# Shaping a minibinder for 4-hydroxy-tetrahydrodipicolinate synthase

The target is 4-hydroxy-tetrahydrodipicolinate synthase from Micromonospora, an enzyme of lysine biosynthesis. The site spans several helices and adjoining loops, where nonpolar side chains and glycines lie among charged residues.

Target sequence: MTARPVANLISAVPTLFDTAGEVDLAATRAAYEQLAEQPLDGVFVAGTTGEFTTLSDTERLAVCATAAEAFGPQRTYWHVGHASTRQAERLTRAAVDRGAARFAALTPHYFPATESALLDYYETVVTAAAGVPVFGYLFAARTTTVVSPALLARLVDTGLAGVKLSGVASAELTGYLGALADRDVPVYSGADSEFVEVVGLGGAGVVSGVSSALPAPFLALRDALRGGDPTAVAAARDRSLQAVAATRQGNLAHLKAVLEVRGLPASGLRAPLDPISPADRRALEADIADLL

Starting binder, 88 residues: MDKKEILKLLKKVLKYLKKYDEDVEFKENGEDKYSFKGKDFSIDFKFTEEYNWANIEKDGETFYIMAFREKRDLFSKVLFHQLKRIFK

Backbone model:
């Protein structure tokens, strides 16, 4: 019997837009099909990296279905979180009708939800998912909703299959893992620069936006972690950190510029963020030359 | 970590492991390597300038902990979190 640490790499994938600012499903599919050649453990679709707050429900469903075709349904997490319980429920039911096999749902954003409203929200999404696994998705900096470790345990008890924690430092992750110790559910972190530490804490792995554009350093790190050789882990970690730094910690404009370097169509942002400057584009291209 | 810090940490580990297996054996293996051996587990430690590392083997499973220099303050927290999970 061979035992190894759990170390999973899930890539948070972008959405590509045409010059008119509309979702470009053909370009998005091409990006997903290129990435699907890599042995990722999963993809997280229409989340923060996917600019989900700028997408209609119809657009979110189309992008997620496109990802499911490229990666297979079992590797594709459909993000169905919404600003209200009613919208999350509707989107979840529509995604079930389209064959979604895994979900993630961010806490309601903009209005800071109360504990009872959050419990109702996740109970509703889990019920709407009709047996499809649902991951809770926390991002206090982007939702204004703070979930304590104790509250997270109660949210998991509504029927969540696991959780993703964005914005949580490795030290704070210990408290969340401690609160979930008896629930045997996977915990992912959005801190892709801390993959080694997440795995060492007993987390399941990372959800990484940077790996959607620069998968090779992260796959090497995952494989080194599974192999358990600390020298191989150290070397692979250094290269993954170079990828994180080169993309300015997964800046959306930088990620899309990397996709262009990979031969994919250019895409602007719907999010109200600056495009990459020519100087930053040149620095990026130099920095990633050995990371492709 | 200097050697005083390392040995202070490992004394805490020994105290914890003795609650599980009173006969646990501790050894210094030179060059900042250390080991614990019990009847159904082993733990190996390696401390370098770049990282702190531990490998725990129990019941046919392997668990490891690694914290790099800029995150080394987390090593003891991560270690004891894993010890609690593994040695329930």
């Amino acid at each position: 019997m061979t035992a190894r640490p759990v170390a999973n790499l899930i890539s948070a994938v972008p959405t590509l837009f045409d010059t008119a600012g509309e979702v470009d499903l053909a370009a998005t599919r091409a990006a997903y099909e290129q990435l699907a050649e890599q042995p990722l453990d999963g993809v997280f679709v229409a989340g923060t990296t996917g600019e989900f707050t700028t997408l209609s429900d119809t657009e979110r469903l189309a992008v997620c279905a496109t990802a499911a075709e490229a990666f297979g349904p079992q590797r594709t997490y459909w993000h169905v979180g919404h600003a209200s319980t009613r919208q999350a429920e509707r989107l979840t039911r529509a995604a079930v009708d389209r064959g979604a096999a895994r979900f993630a749902a961010l806490t309601p954003h903009y209005f800071p939800a109360t504990e009872s409203a959050l419990l109702d929200y996740y109970e509703t999404v889990v019920t709407a998912a009709a047996g499809v696994p649902v991951f809770g998705y926390l991002f206090a900096a982007r939702t204004t909703t703070v979930v304590s470790p104790a509250l997270l345990a109660r949210l998991v008890d509504t029927g969540l299959a696991g959780v993703k924690l964005s914005g949580v430092a490795s030290a704070e992750l210990t408290g969340y893992l401690g609160a979930l110790a008896d629930r045997d559910v996977p915990v992912y972190s959005g801190a892709d620069s801390e993959f080694v530490e997440v795995v060492g804490l007993g987390g399941a792995g990372v959800v990484s936006g940077v790996s959607s554009a620069l998968p090779a350093p992260f796959l090497a790190l995952r494989d080194a972690l599974r192999g358990g050789d600390p020298t191989a882990v150290a070397a692979a970690r250094d290269r993954s950190l170079q990828a994180v730094a080169a993309t300015r910690q997964g800046n959306l404009a930088h990620l899309k510029a990397v996709l262009e370097v990979r031969g994919l169509p250019a895409s602007g942002l719907r999010a109200p963020l600056d495009p990459i400057s020519p100087a930053d584009r040149r620095a990026l291209e130099a920095d990633i030359a050995d990371l492709l | 970590m200097d050697k005083k810090e390392i040995l202070k940490l490992l004394k805490k580990v020994l105290k914890y492991l003795k609650k599980y297996d009173e006969d646990v054996e501790f050894k210094e293996n030179g060059e900042d390597k250390y080991s614990f051996k019990g009847k159904d587990f082993s733990i190996d430690f390696k401390f370098t300038e770049e990282y702190n590392w531990a490998n725990i083997e129990k019941d046919g499973e392997t668990f490891y902990i690694m914290a790099f220099r800029e995150k080394r303050d987390l090593f003891s927290k991560v270690l004891f979190h894993q010890l609690k999970r593994i040695f329930k």

Every structure and outcome here is a computational prediction, and nothing has been measured. Each mutant is built from the best design so far and compared with it.

## Strand 5 and a binder loop

What follows from p.Phe68Ile, in the binder's strand 5, where the ring rests against the target's Val196, Ala234 and Arg237?

Result: The mutant ranks far lower, with no reliable placement on the target. A branched side chain probably cannot replace the ring's broad face.

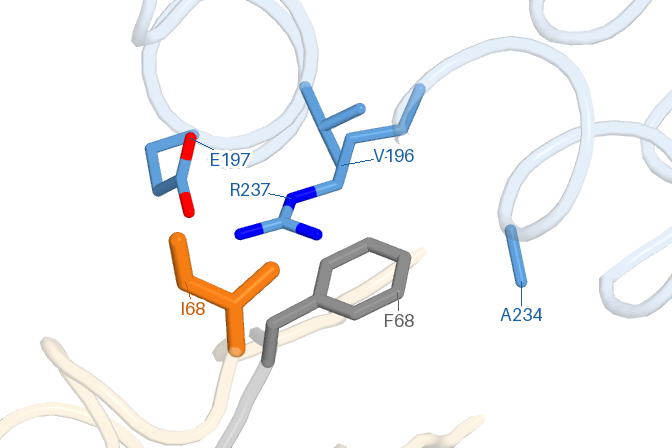
The change p.Phe68Ile, old side chain gray and new orange, with target Val196, Glu197, Ala234 and Arg237 in blue. Throughout, dashed lines are the polar contacts of just the one model drawn; the text goes by what most predictions agree on, which may be fewer bonds.

Binder Glu50 sits in a loop near the target's Asp238, another negative charge. How does p.Glu50Thr fare?

Result: It ranks lower. Thr50 makes no lasting contact, while binder Leu74 gains one with target Glu197. The contacts do not explain why removing an apparent repulsion hurts.

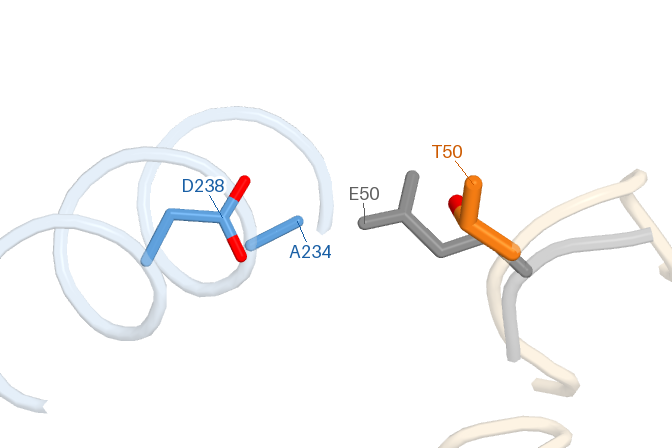
The change p.Glu50Thr, with target Ala234 and Asp238.

What about p.Thr62Asn, where the strand 5 threonine only grazes target Ala3 and Arg4?

Result: The rank is essentially unchanged, so the starting design stays. Asn62 leans on target Thr2, apparently to little effect.

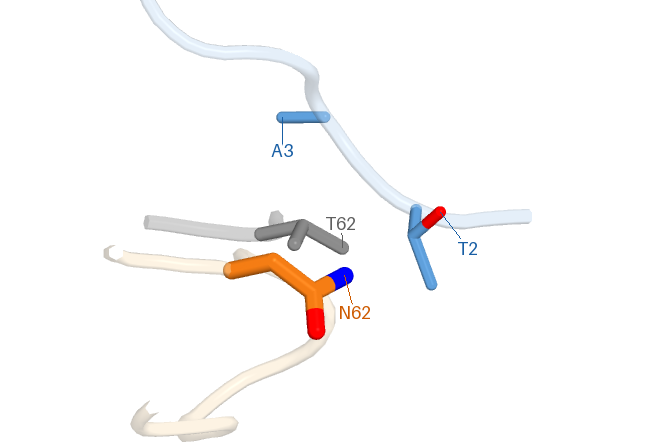
The change p.Thr62Asn beside target Thr2 and Ala3.

## Helix 2 and the sheet

In helix 2, binder His81 touches target Thr174 and Leu177 and hydrogen-bonds to the backbone of Leu201. What does p.His81Phe do?

Result: This mutant ranks higher and becomes the best design so far. Phe81 gives up the hydrogen bond but lies against target Thr174, Leu177, Gly178 and Leu201, suggesting that this patch prefers nonpolar coverage. Elsewhere, binder Lys71 comes near the like charge of target Arg237.

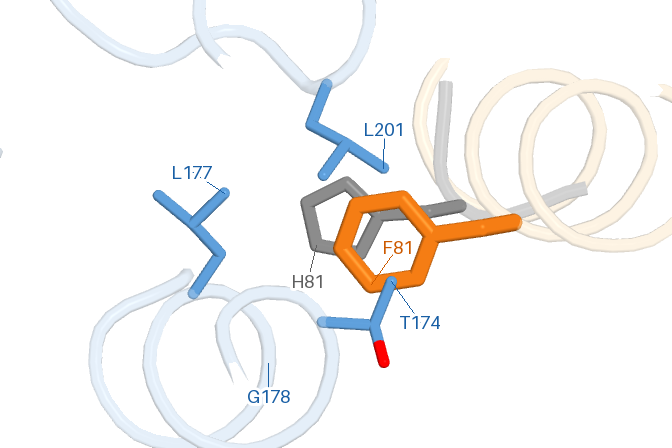
The change p.His81Phe among target Thr174, Leu177, Gly178 and Leu201.

With Phe81 in place, the backbone of binder Thr62 hydrogen-bonds to that of target Ala3. How does p.Thr62Asn fare here?

Result: The two designs rank about level, and the change is not kept. Asn62 retains that bond and adds others to target Thr2 and the Ala3 backbone. Such bonds may merely replace ones to water.

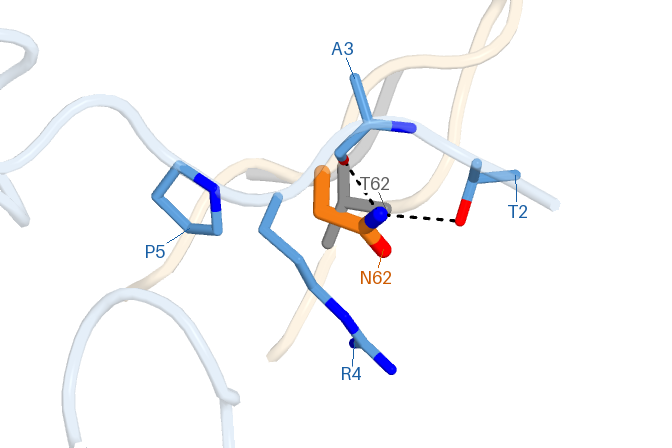
The change p.Thr62Asn, with target Thr2, Ala3, Arg4 and Pro5.

Binder Met66, in strand 5, nestles among target Val196, Pro230, Val233 and Ala234. What comes of p.Met66Leu?

Result: A far lower rank follows. Leu66 loses Ala234 and keeps the rest, while binder Tyr64 gains a hydrogen bond to the backbone of target Leu225. Methionine's longer, flexible chain probably fits this nonpolar patch more closely.

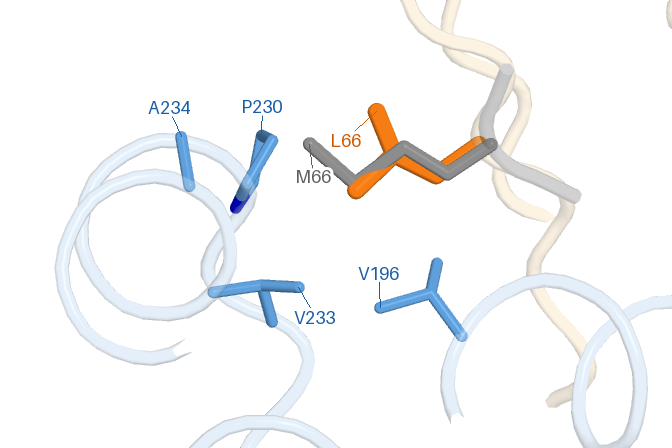
The change p.Met66Leu among target Val196, Pro230, Val233 and Ala234.

In the binder, Lys46 of strand 3 has no regular partner, Tyr51 of strand 4 covers target Pro230 and Ala234, and Phe81 meets the patch around target Leu177. What if p.Lys46Arg, p.Tyr51Lys and p.Phe81Tyr come together?

Result: The combination ranks far lower and cannot be placed with confidence. Losing the ring over Pro230 or burying a hydroxyl at position 81 could be responsible, but the effects cannot be separated.

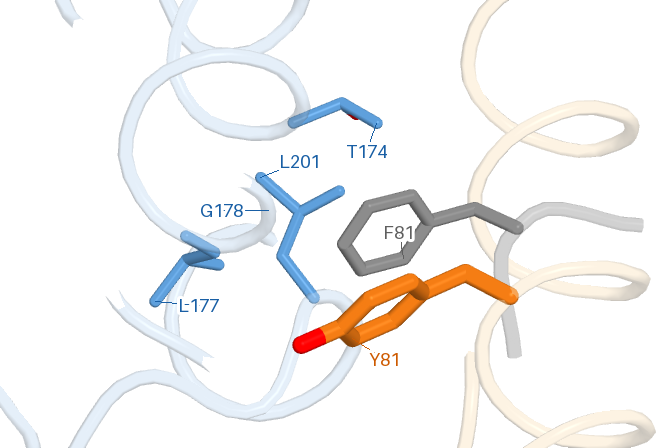
The change p.Phe81Tyr, with target Thr174, Leu177, Gly178 and Leu201.

Binder Thr62 bonds to the backbone of target Ala3, its strand neighbor Tyr64 touches target Pro5 and Leu225, and Val78 in helix 2 meets target Leu201. Where do p.Thr62Asn, p.Tyr64Val and p.Val78Ala lead?

Result: The mutant ranks far higher, and all three changes are carried forward. Asn62 now lies along target Arg226, Gly227 and Gly228, hydrogen-bonding to the Arg226 backbone. Val64 touches target Leu225 and Gly228, and Ala78 still meets Leu201.

Binder Trp53 and Gln82 gain hydrogen bonds to the backbones of target Gly228 and Val199, respectively. Binder Glu61 reaches target Pro5, and Lys71 is no longer near target Arg237. Smaller side chains may let the binder settle closer, though no single change can take the credit.

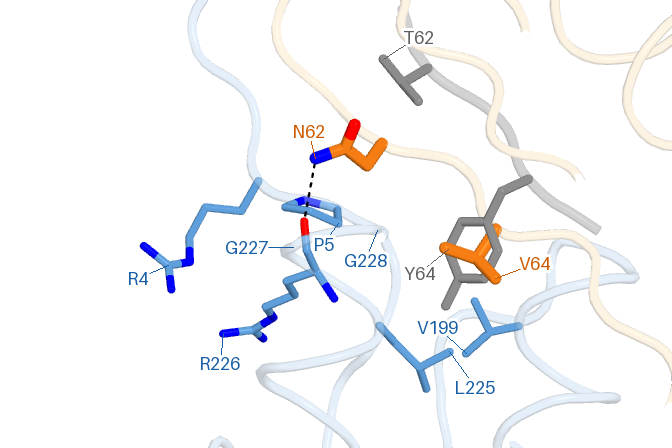
The changes p.Thr62Asn and p.Tyr64Val, with target Arg4, Pro5, Val199 and Leu225 through Gly228.

## Strand 4 and the loop before helix 2

Binder Tyr51 rests on target Pro230, loop residue Lys71 forms salt bridges with target Glu194 and Glu197, and Leu74 in helix 2 brushes target Ser170. What is the effect of p.Tyr51Gln, p.Lys71Glu and p.Leu74Met?

Result: Together they rank far lower, leaving no dependable model of the complex. An acid facing glutamates should be repelled, and the lost ring may also matter, but neither cause is isolated.

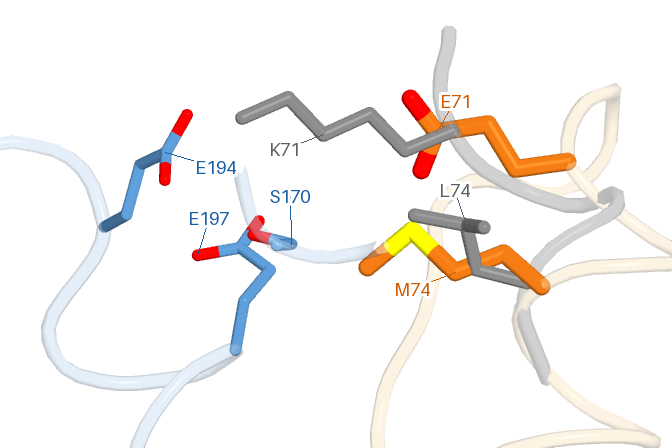
The changes p.Lys71Glu and p.Leu74Met laid onto the earlier design's pose, with target Ser170, Glu194 and Glu197.

What does p.Tyr51Thr do alone, replacing the ring that covers target Pro230?

Result: It ranks far lower, and its position on the target is uncertain. Aromatic rings stack well on proline, an interaction that threonine probably cannot match.

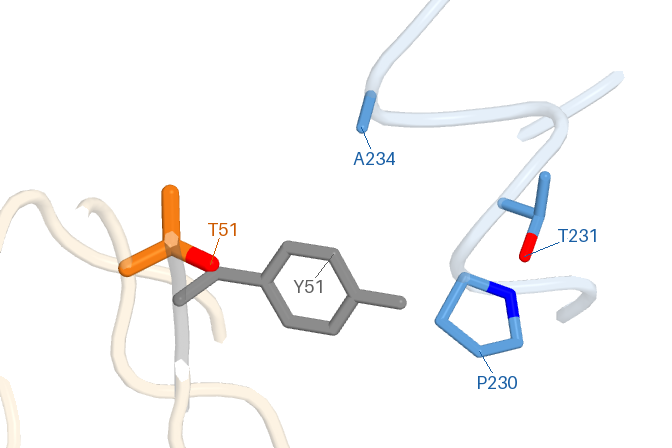
The change p.Tyr51Thr near target Pro230, Thr231 and Ala234.

## Along strand 5 and its neighbors

Binder Asn62 holds the target's backbone at Arg226, loop residue Glu70 has no persistent contact, and Ala78 touches target Leu201. How do p.Asn62Phe, p.Glu70Ile and p.Ala78Val fare?

Result: This mutant falls far lower in rank, with no convincing bound arrangement. Phenylalanine's side chain cannot supply asparagine's hydrogen bond, and added bulk may crowd the interface, though the blame cannot be assigned.

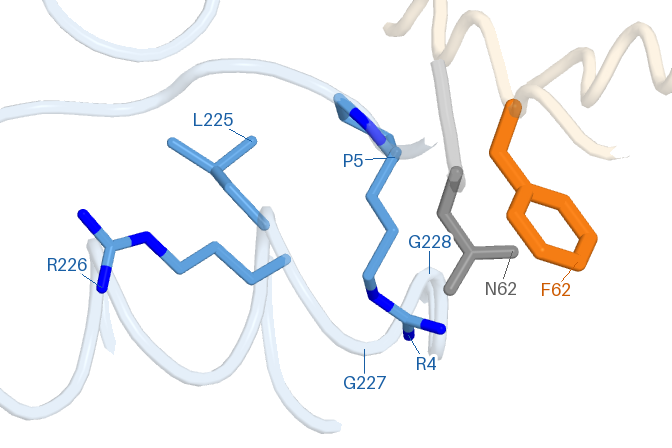
The change p.Asn62Phe, with target Arg4, Pro5 and Leu225 through Gly228.

Binder Phe68 now lies against target Ala234 and Arg237. What happens with p.Phe68Asp?

Result: The design ranks lower. Asp68 forms a salt bridge with Arg237, which binder Met66 also now touches, but binder Tyr51 and Glu61 lose target Pro230 and Pro5. Binder Trp53 trades its hydrogen bond to target Gly228 for simple contact, and binder Arg85 nears the like charge of target Arg4. Since isoleucine also ranks lower here, the ring itself seems to matter.

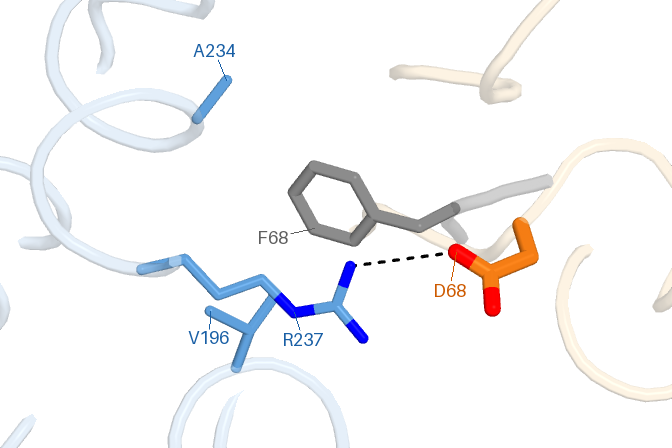
The change p.Phe68Asp beside target Val196, Ala234 and Arg237.

What of p.Glu61Ala, p.Glu70Thr and p.Ala78Leu, given that binder Glu61 in strand 5 touches target Pro5, Glu70 lacks a stable partner, and Ala78 meets target Leu201?

Result: The rank is far lower, and no trustworthy placement emerges. Leucine may be too large at position 78, although removing the glutamates could also contribute.

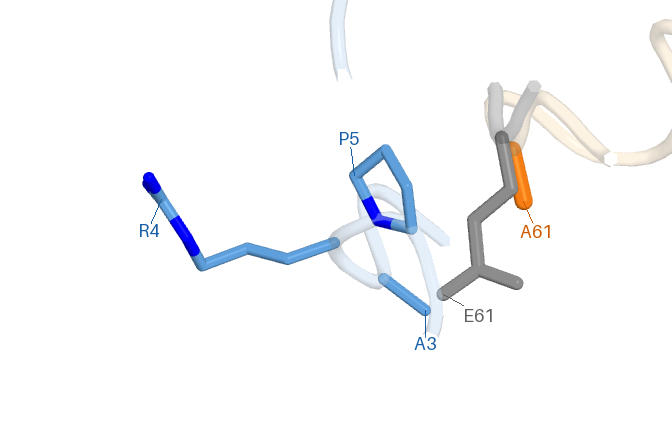
The change p.Glu61Ala laid onto the earlier design's pose, with target Ala3, Arg4 and Pro5.

Binder Tyr51 covers target Pro230, Asn62 bonds to the backbone of target Arg226, and Phe81 touches target Leu177, Gly178 and Leu201. What follows from p.Tyr51Thr, p.Asn62Asp and p.Phe81Leu?

Result: The mutant ranks far lower, its bound position unresolved. Because p.Tyr51Thr alone causes a large drop, little can be inferred about the other changes.

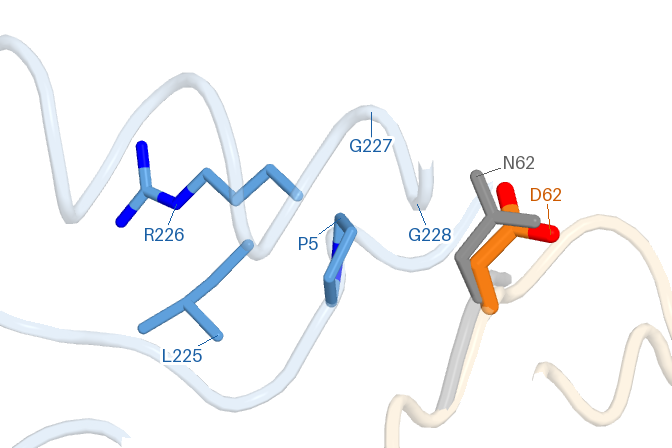
The change p.Asn62Asp laid onto the earlier design's pose, with target Pro5 and Leu225 through Gly228.

Binder Ala67, in strand 5, makes no consistent contact with the target. What does p.Ala67Phe do?

Result: It ranks higher and is kept. Phe67 reaches target Glu197, Gly200 and Leu201, probably filling space that alanine leaves empty. Binder Phe81 gains target Ala181, while binder Glu61 loses target Pro5.

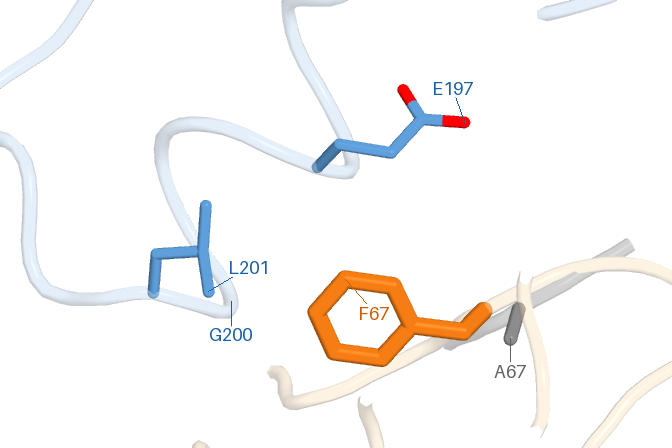
The change p.Ala67Phe, with target Glu197, Gly200 and Leu201.

## The whole interface

The best design overall carries p.Thr62Asn, p.Tyr64Val, p.Ala67Phe, p.Val78Ala and p.His81Phe. It ranks far higher than the start, and its interface is predicted with confidence.

Final sequence: MDKKEILKLLKKVLKYLKKYDEDVEFKENGEDKYSFKGKDFSIDFKFTEEYNWANIEKDGENFVIMFFREKRDLFSKALFFQLKRIFK

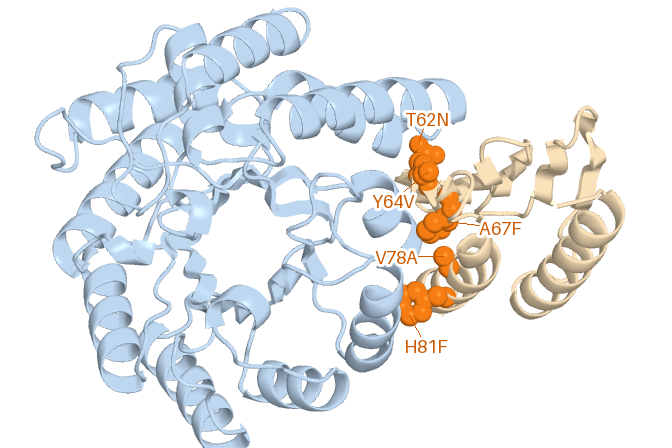
The final complex, target pale blue and binder pale orange, with side chains that differ from the start as orange spheres.

What does this target want from a binder? The predictions favor aromatic rings: binder Tyr51 and Trp53 on target Pro230, Phe67 and Phe81 around target Leu201, and Phe68 against target Ala234 and Arg237. Among them, they prefer a flexible Met66 beside target Val196 and Val233.

They also favor binder Asn62 with the small Val64 and Ala78, supported only as a set. Binder Trp53, Asn62 and Gln82 hydrogen-bond to the target's backbone, and a positive Lys71 pairs with target Glu194.

The predictions argue against removing the rings at binder positions 51 and 68, against leucine at 66 and, for unexplained reasons, against threonine at 50. Bulk at 62 or 78 and an acid at 71 also look unfavorable, though that evidence comes only from combined changes.